Interviewer: What chemical problem does this site pose?

Designer: On the Aste57867_3783 protein from Saprolegniaceae, the site mixes nonpolar helical surfaces with charged and polar groups. A binder has to displace water from that surface while making up for any polar interactions it disrupts.

Interviewer: The target sequence is: MSKFDSPYIVKLVGAVWTRPADLQCVMEYMDGGDLRDYLTHHSPAAFHWSDKYLHIHSIVEGLVYLHSMDIIHRDLKSRNILLDSTKGTKLTDFGISKEDMQATMTMGVGTFRWMAPEVVEDQHYTVAADIYSFGCILSEFSTHRIPYEDAKNPANGEPIADTAIMVKVVAGSLKPVFREDCPPWIRELALQCLSTKPDDRPMAVYVAHVLRTKIKEQGTFSL

The starting minibinder is: MIEELIFILVMLLLRLVKAGVVELYVDPDDSFIFRDKETGAVIKLKDGKIYAREEGEEFREVDDPEELRKLIKAAQEMIREARQ

Computed backbone of the complex, before any changes:
Amino acid sequence: MSKFDSPYIVKLVGAVWTRPADLQCVMEYMDGGDLRDYLTHHSPAAFHWSDKYLHIHSIVEGLVYLHSMDIIHRDLKSRNILLDSTKGTKLTDFGISKEDMQATMTMGVGTFRWMAPEVVEDQHYTVAADIYSFGCILSEFSTHRIPYEDAKNPANGEPIADTAIMVKVVAGSLKPVFREDCPPWIRELALQCLSTKPDDRPMAVYVAHVLRTKIKEQGTFSL
Amino acid sequence: MIEELIFILVMLLLRLVKAGVVELYVDPDDSFIFRDKETGAVIKLKDGKIYAREEGEEFREVDDPEELRKLIKAAQEMIREARQ
Repeated sequence: MSKFDSPYIVKLVGAVWTRPADLQCVMEYMDGGDLRDYLTHHSPAAFHWSDKYLHIHSIVEGLVYLHSMDIIHRDLKSRNILLDSTKGTKLTDFGISKEDMQATMTMGVGTFRWMAPEVVEDQHYTVAADIYSFGCILSEFSTHRIPYEDAKNPANGEPIADTAIMVKVVAGSLKPVFREDCPPWIRELALQCLSTKPDDRPMAVYVAHVLRTKIKEQGTFSL
Repeated sequence: MIEELIFILVMLLLRLVKAGVVELYVDPDDSFIFRDKETGAVIKLKDGKIYAREEGEEFREVDDPEELRKLIKAAQEMIREARQ
């Protein structure tokens, strides 16, 4: 934690304790809360894609930084993206050790919707697992809903069960959805990130390059 | 509580499928059948509920937390054995 120095990663600013067993880390304050709450409380009409691109770029640059150090976030989701009115958007709460099977199963109930298929199947964490989770976050930017929130059981039209989501994701037959008004190049990039096979997913540096190029092209056309 | 235990069990069953210990079948009514290759025991997942059948028995819903914990423990042991 203390060895990370990036504008896209929430900084450790100190440590406090009253006894050695009570050690707690003090993190820099982020005044805008987390992205999940922001997407929940602002409609797609009120949160324009031109602003979304800035947040998305910051998230990817955070991944570029971690992955360049061979660090896998392991828990990338909208709750772990913090916002600040002056400092911008930063990643937090990334894992620094492998989870054992019991810990993963206990904690996975809250995070499974962002998990790559190979992580669910085998706890096989690579940087490609973070790229899949990033693809899920792109769906959140489009829908403002968590992955699969509005998915239905095709047999009866009822909300799909979490366990059925898990099985279908592993099988490759269910992916996060995008609104019709999502920019086509975002949707295309996200579907590449959401490839069932980890080897088919782009690296973070490629994603960052695509974002920078596409954002500049759109600004160029605004003459 | 019951939903969390079922979720954990399904996650373990998927890992057993990957390990080649359990077979997965998908039915048209969006139910999922997990069959132990060695014993023929079956767990059926439908609409967030678990049904179990040992070879030679009928399906019954598993809705007792203690029974779910026993299934989870058995699946964990099977995963451990498959990884050796």

What are the comparisons based on?

Designer: Structures and outcomes alike are computed predictions about the interface, not measurements. Residues numbered up to 84 here are the binder's, and those above 100 are the target's. Each trial mutates the reference, meaning the best design so far.

Interviewer: Are L to M at position 14 and D to N at position 30 harmful or helpful?

Designer: Harmful, the prediction suggests. M14, in the first helix, keeps V167 and V170 but loses M166. N30, on the second strand, trades a salt bridge with K168 for a hydrogen bond to N153. Either mutation could be responsible.

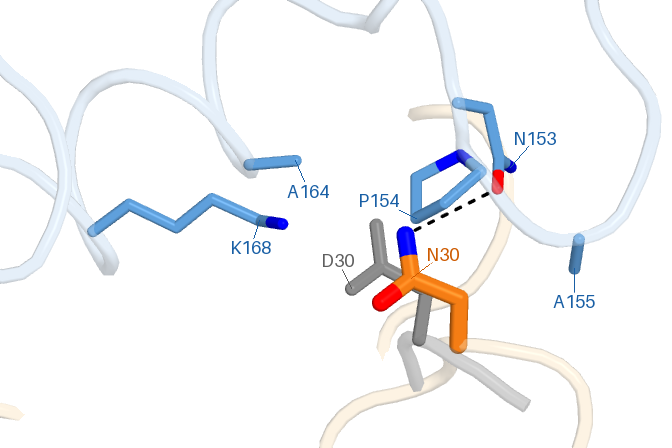
D to N at position 30, with the old side chain gray, the new one orange and target residues, including N153 and K168, blue. Each close-up shows one of several predicted models, with close polar atoms joined by dashes; the description keeps to bonds found in a majority of the models.

Interviewer: Do R to D at position 15, D to Y at position 47 and I to E at position 79 do anything to binding at all?

Designer: Yes, they greatly weaken predicted binding, and the binder cannot be placed reliably. In the reference, R15 hydrogen-bonds to the V120 backbone and D47 to N153, while I79 has no steady contact. An acid near E121 may be repelled, though that effect isn't isolated.

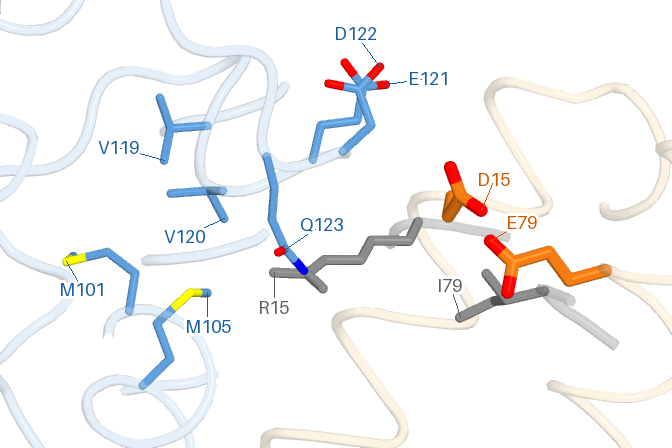
R to D at position 15 and I to E at position 79, with target M105, V120 and E121.

Interviewer: Are R to E at position 15 and L to M at position 45 an upgrade over the reference?

Designer: No, a large predicted downgrade. M45 touches T163 as leucine does, but E15 loses the V120 hydrogen bond and lies against D122, again suggesting charge repulsion. Binder M11 and L14 also lose M166.

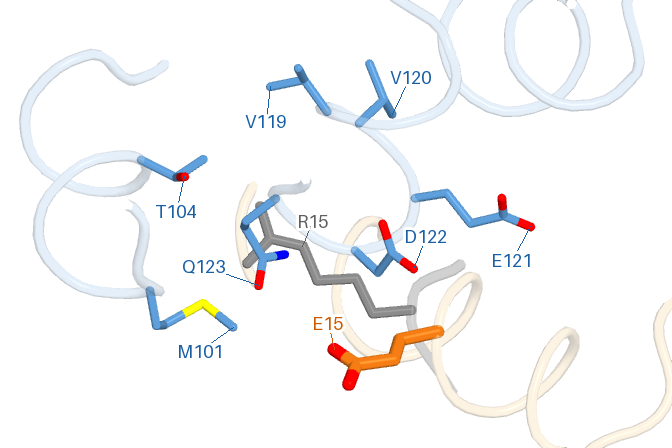
R to E at position 15, with target V120, E121 and D122.

Interviewer: Do E to D at position 4, F to L at position 7 and D to F at position 30 hurt or help?

Designer: They are predicted to help, and all three enter the reference. D4 settles against V109. L7 gives up G108 but adds D162 and T163, keeping V109, F112 and M166. F30 forfeits the salt bridge and reaches I160 and A164. Better packing is plausible, but no single mutation can take the credit.

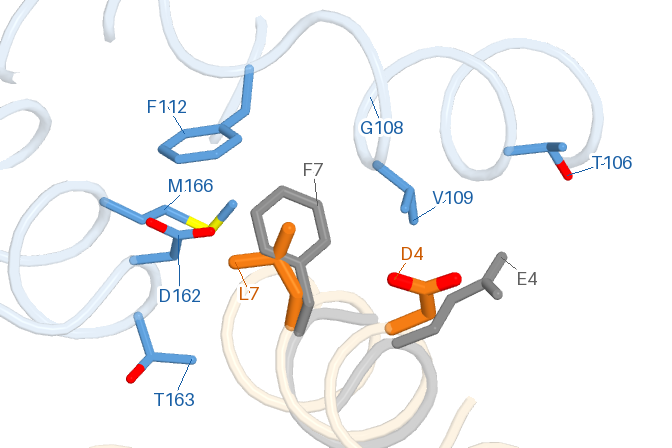
F to L at position 7 and E to D at position 4, with target V109, F112 and M166.

Interviewer: Do E to N at position 3 and K to R at position 44 affect binding at all?

Designer: Not really, they're predicted to be neutral. Neither position engages the target steadily before or after, although L7 loses F112.

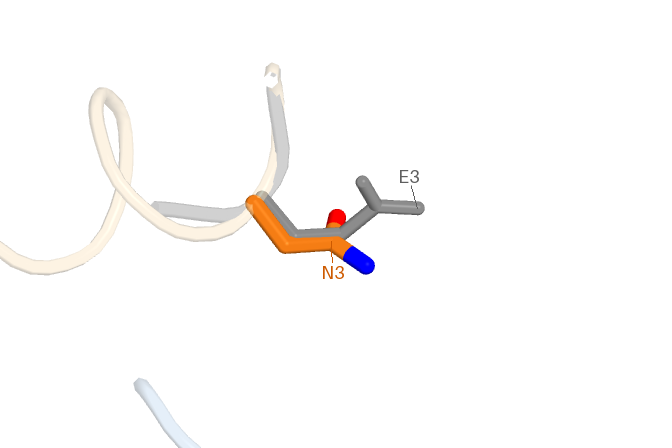
E to N at position 3, with no target residue close enough to show.

Interviewer: Is L to N at position 14 an upgrade?

Designer: No, it's a steep computed downgrade, with no dependable bound arrangement. Leucine rests against M166, V167 and V170. A polar amide would probably shed water there without finding hydrogen-bond partners.

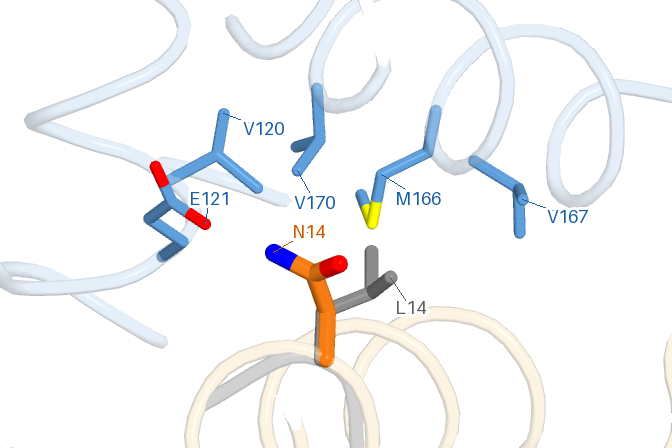
L to N at position 14, overlaid on the reference pose, with target M166, V167 and V170.

Interviewer: Is V to K at position 17 harmful or helpful?

Designer: Helpful, according to the prediction, so K17 joins the reference. Neither side chain at this first-helix position holds a steady target contact, so the contacts don't explain the gain.

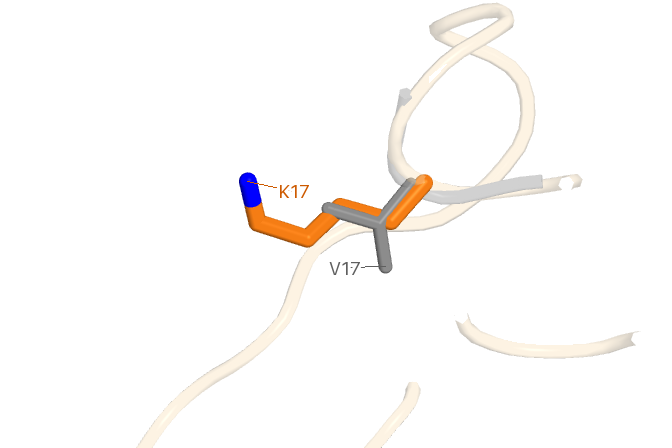
V to K at position 17, with no target residue near enough to draw.

Interviewer: Do L to W at position 12 and R to H at position 83 change binding?

Designer: Not really, predicted binding is about level. Position 12 loses M105, and position 83, in the second helix, loses its salt bridge with D122. Both contacts seem dispensable here, but the reference stays.

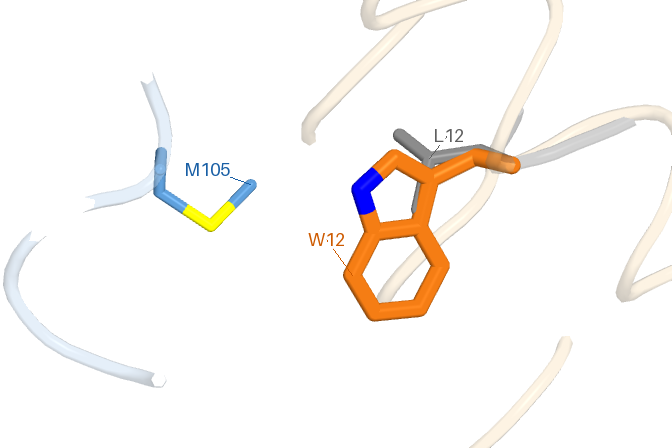
L to W at position 12, with target M105.

Interviewer: Do F to Y at position 32 and R to P at position 83 improve on the reference?

Designer: No, they're a predicted downgrade. Y32 keeps the ring's contacts with A164 and V167, and P83 loses D122. Binder R15 and K18 now pair with D122, and R15 leaves the V120 backbone. The added hydroxyl, the proline or that rearrangement could be the cost.

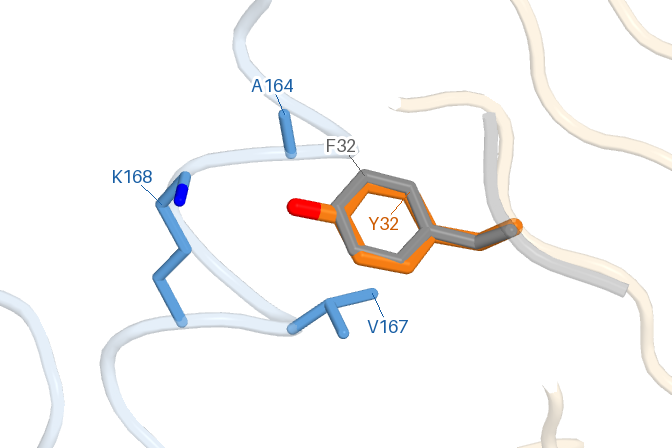
F to Y at position 32, with target A164, V167 and K168.

Interviewer: Is Y to W at position 25 harmful or helpful?

Designer: Neither, as modelled. Both rings on this first-strand position lack lasting contact with the target, which probably explains the indifference.

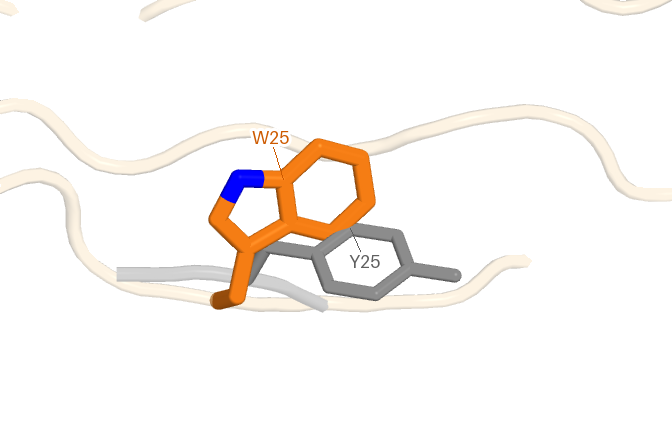
Y to W at position 25, with no target residue within drawing range.

Interviewer: Do L to K at position 45, Q to L at position 76 and R to L at position 83 do anything to binding?

Designer: Yes, they're expected to weaken it sharply. L45, on the third strand, only grazes T163 and V167, whereas K45 hydrogen-bonds to T163. L76 meets M101 and M105, and L83 loses the salt bridge. Partly burying lysine's charge may outweigh the new contacts.

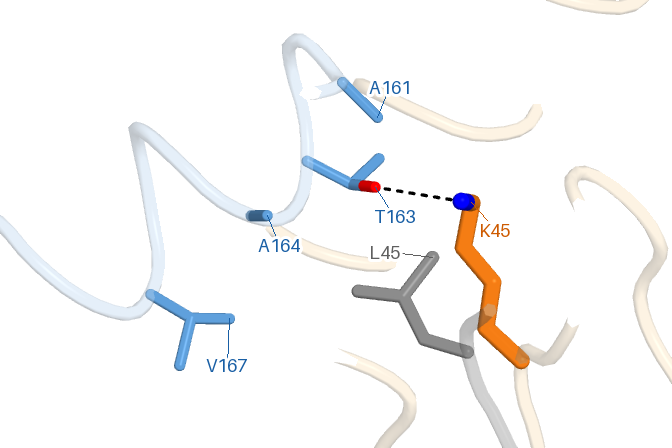
L to K at position 45, with target T163, A164 and V167.

Interviewer: Is F to W at position 32 an upgrade?

Designer: No, it's a computed downgrade. W32 keeps A164 and V167 and adds K168, but neighbouring F30 loses N153, I160 and A164. The larger ring may disturb how this strand sits.

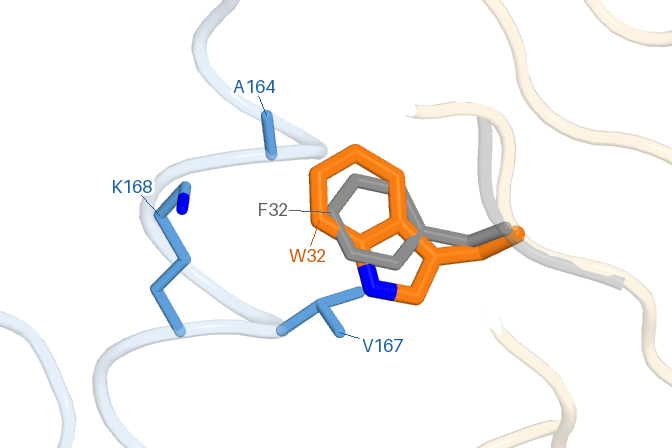
F to W at position 32, with target A164, V167 and K168.

Interviewer: Are V to W at position 10 and L to Y at position 14 harmful or helpful?

Designer: Very harmful in the prediction, which yields no trustworthy placement. V10 normally fits against T163 and M166, a helical turn from L14. Two bulky rings probably crowd that face.

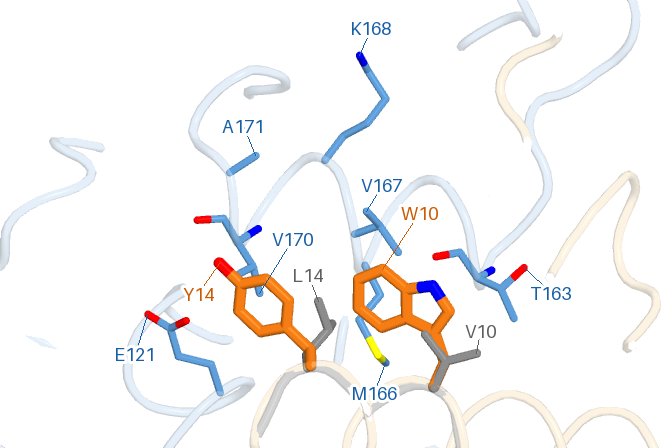
L to Y at position 14 and V to W at position 10, overlaid on the reference pose, with target T163, M166 and V170.

Interviewer: Do V to L at position 10 and L to E at position 14 alter binding?

Designer: Yes, modelled binding is far weaker, and the binder's position is uncertain. A charge against M166, V167 and V170 is the likelier cause, given the asparagine result, but L10 may contribute.

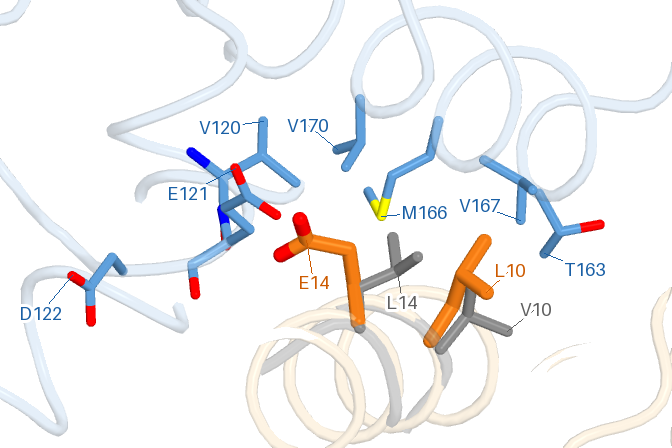
L to E at position 14 and V to L at position 10, overlaid on the reference pose, with target M166, V167 and V170.

Interviewer: Are L to G at position 12, L to F at position 24 and F to L at position 32 a step up?

Designer: No, a large predicted step down. G12 scarcely reaches M105, F24 presses more closely on V167, and L32 shifts from A164 and V167 to T163. L14 also loses V170. Altered packing or glycine loosening the helix could be responsible.

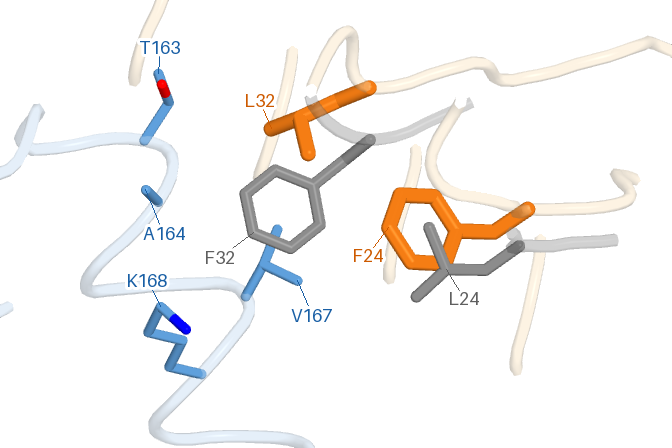
F to L at position 32 and L to F at position 24, with target T163, A164 and V167.

Interviewer: Do I to A at position 8, L to E at position 24 and F to L at position 30 hurt or help?

Designer: They hurt predicted binding. A8 loses V109 and most of its contact with M105, E24 skims V167 as leucine does, and L30 retains only N153. Lost nonpolar contact or the new charge may matter.

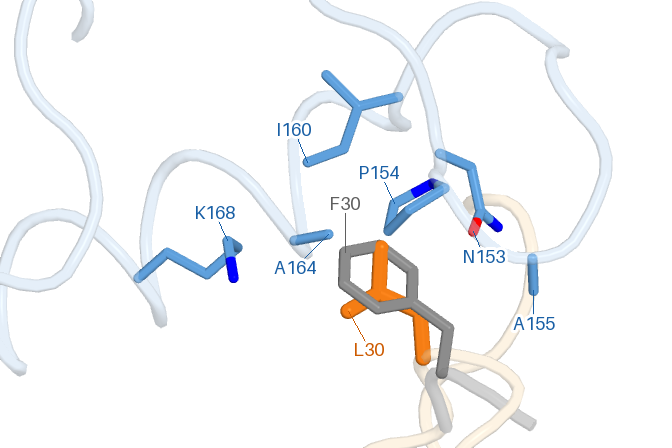
F to L at position 30, with target N153, I160 and A164.

Interviewer: Do F to G at position 30 and Q to E at position 76 make any difference to binding?

Designer: Not really, the computed effect is neutral, so the reference stays. G30 loses all the ring's contacts, and E76 loses a faint touch on Q102 and M105. This suggests F30 matters less than its broad footprint implies.

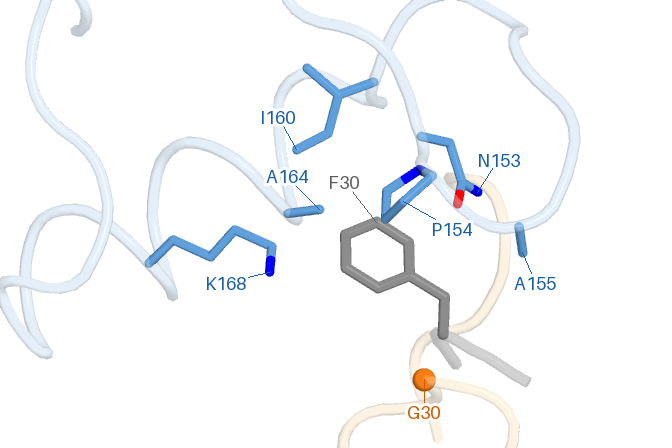
F to G at position 30, with target N153, P154 and I160.

Interviewer: Are I to K at position 6 and R to Q at position 15 an upgrade?

Designer: Yes, a predicted upgrade, and both are kept. K6 brushes T163, as isoleucine does. Q15 gives up Q123 but preserves the V120 backbone hydrogen bond and the E121 contact, while M11 gains M105. Position 15 apparently needs no positive charge, though either mutation could supply the gain.

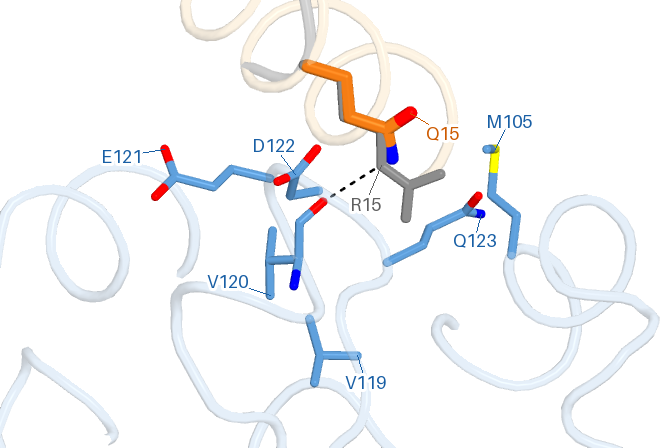
R to Q at position 15, with target V120, E121 and Q123.

Interviewer: Which design comes out best overall?

Designer: That latest reference, carrying D4, K6, L7, Q15, K17 and F30. It is predicted to bind far better than the start, with a confidently modelled interface.

Its sequence is: MIEDLKLILVMLLLQLKKAGVVELYVDPDFSFIFRDKETGAVIKLKDGKIYAREEGEEFREVDDPEELRKLIKAAQEMIREARQ

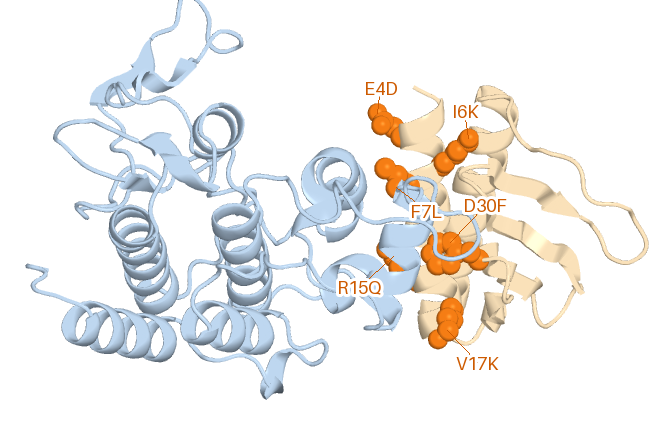
The final complex, with the target pale blue, the binder pale orange and side chains that differ from the start as orange spheres.

Interviewer: What does this target want from a binder?

Designer: The predictions favor a nonpolar helical face of moderately sized side chains: L7, I8, V10, M11 and L14 against target M105, V109, F112, M166, V167 and V170. Leucine at 14 has the clearest support, since every variant replacing it fares worse. Beside it, they favor a side chain at 15 that donates a hydrogen bond to the V120 backbone, and on the strand, phenylalanine at 32 against A164 and V167. Lysine at 17 is favored for unexplained reasons, while the contacts of F30 and R83 look negotiable.

They disfavor polar residues at 14 and tryptophan at 32. On the less certain evidence of combined mutations, they also argue against acids at 15, bulky rings at 10 and 14, and lysine at 45.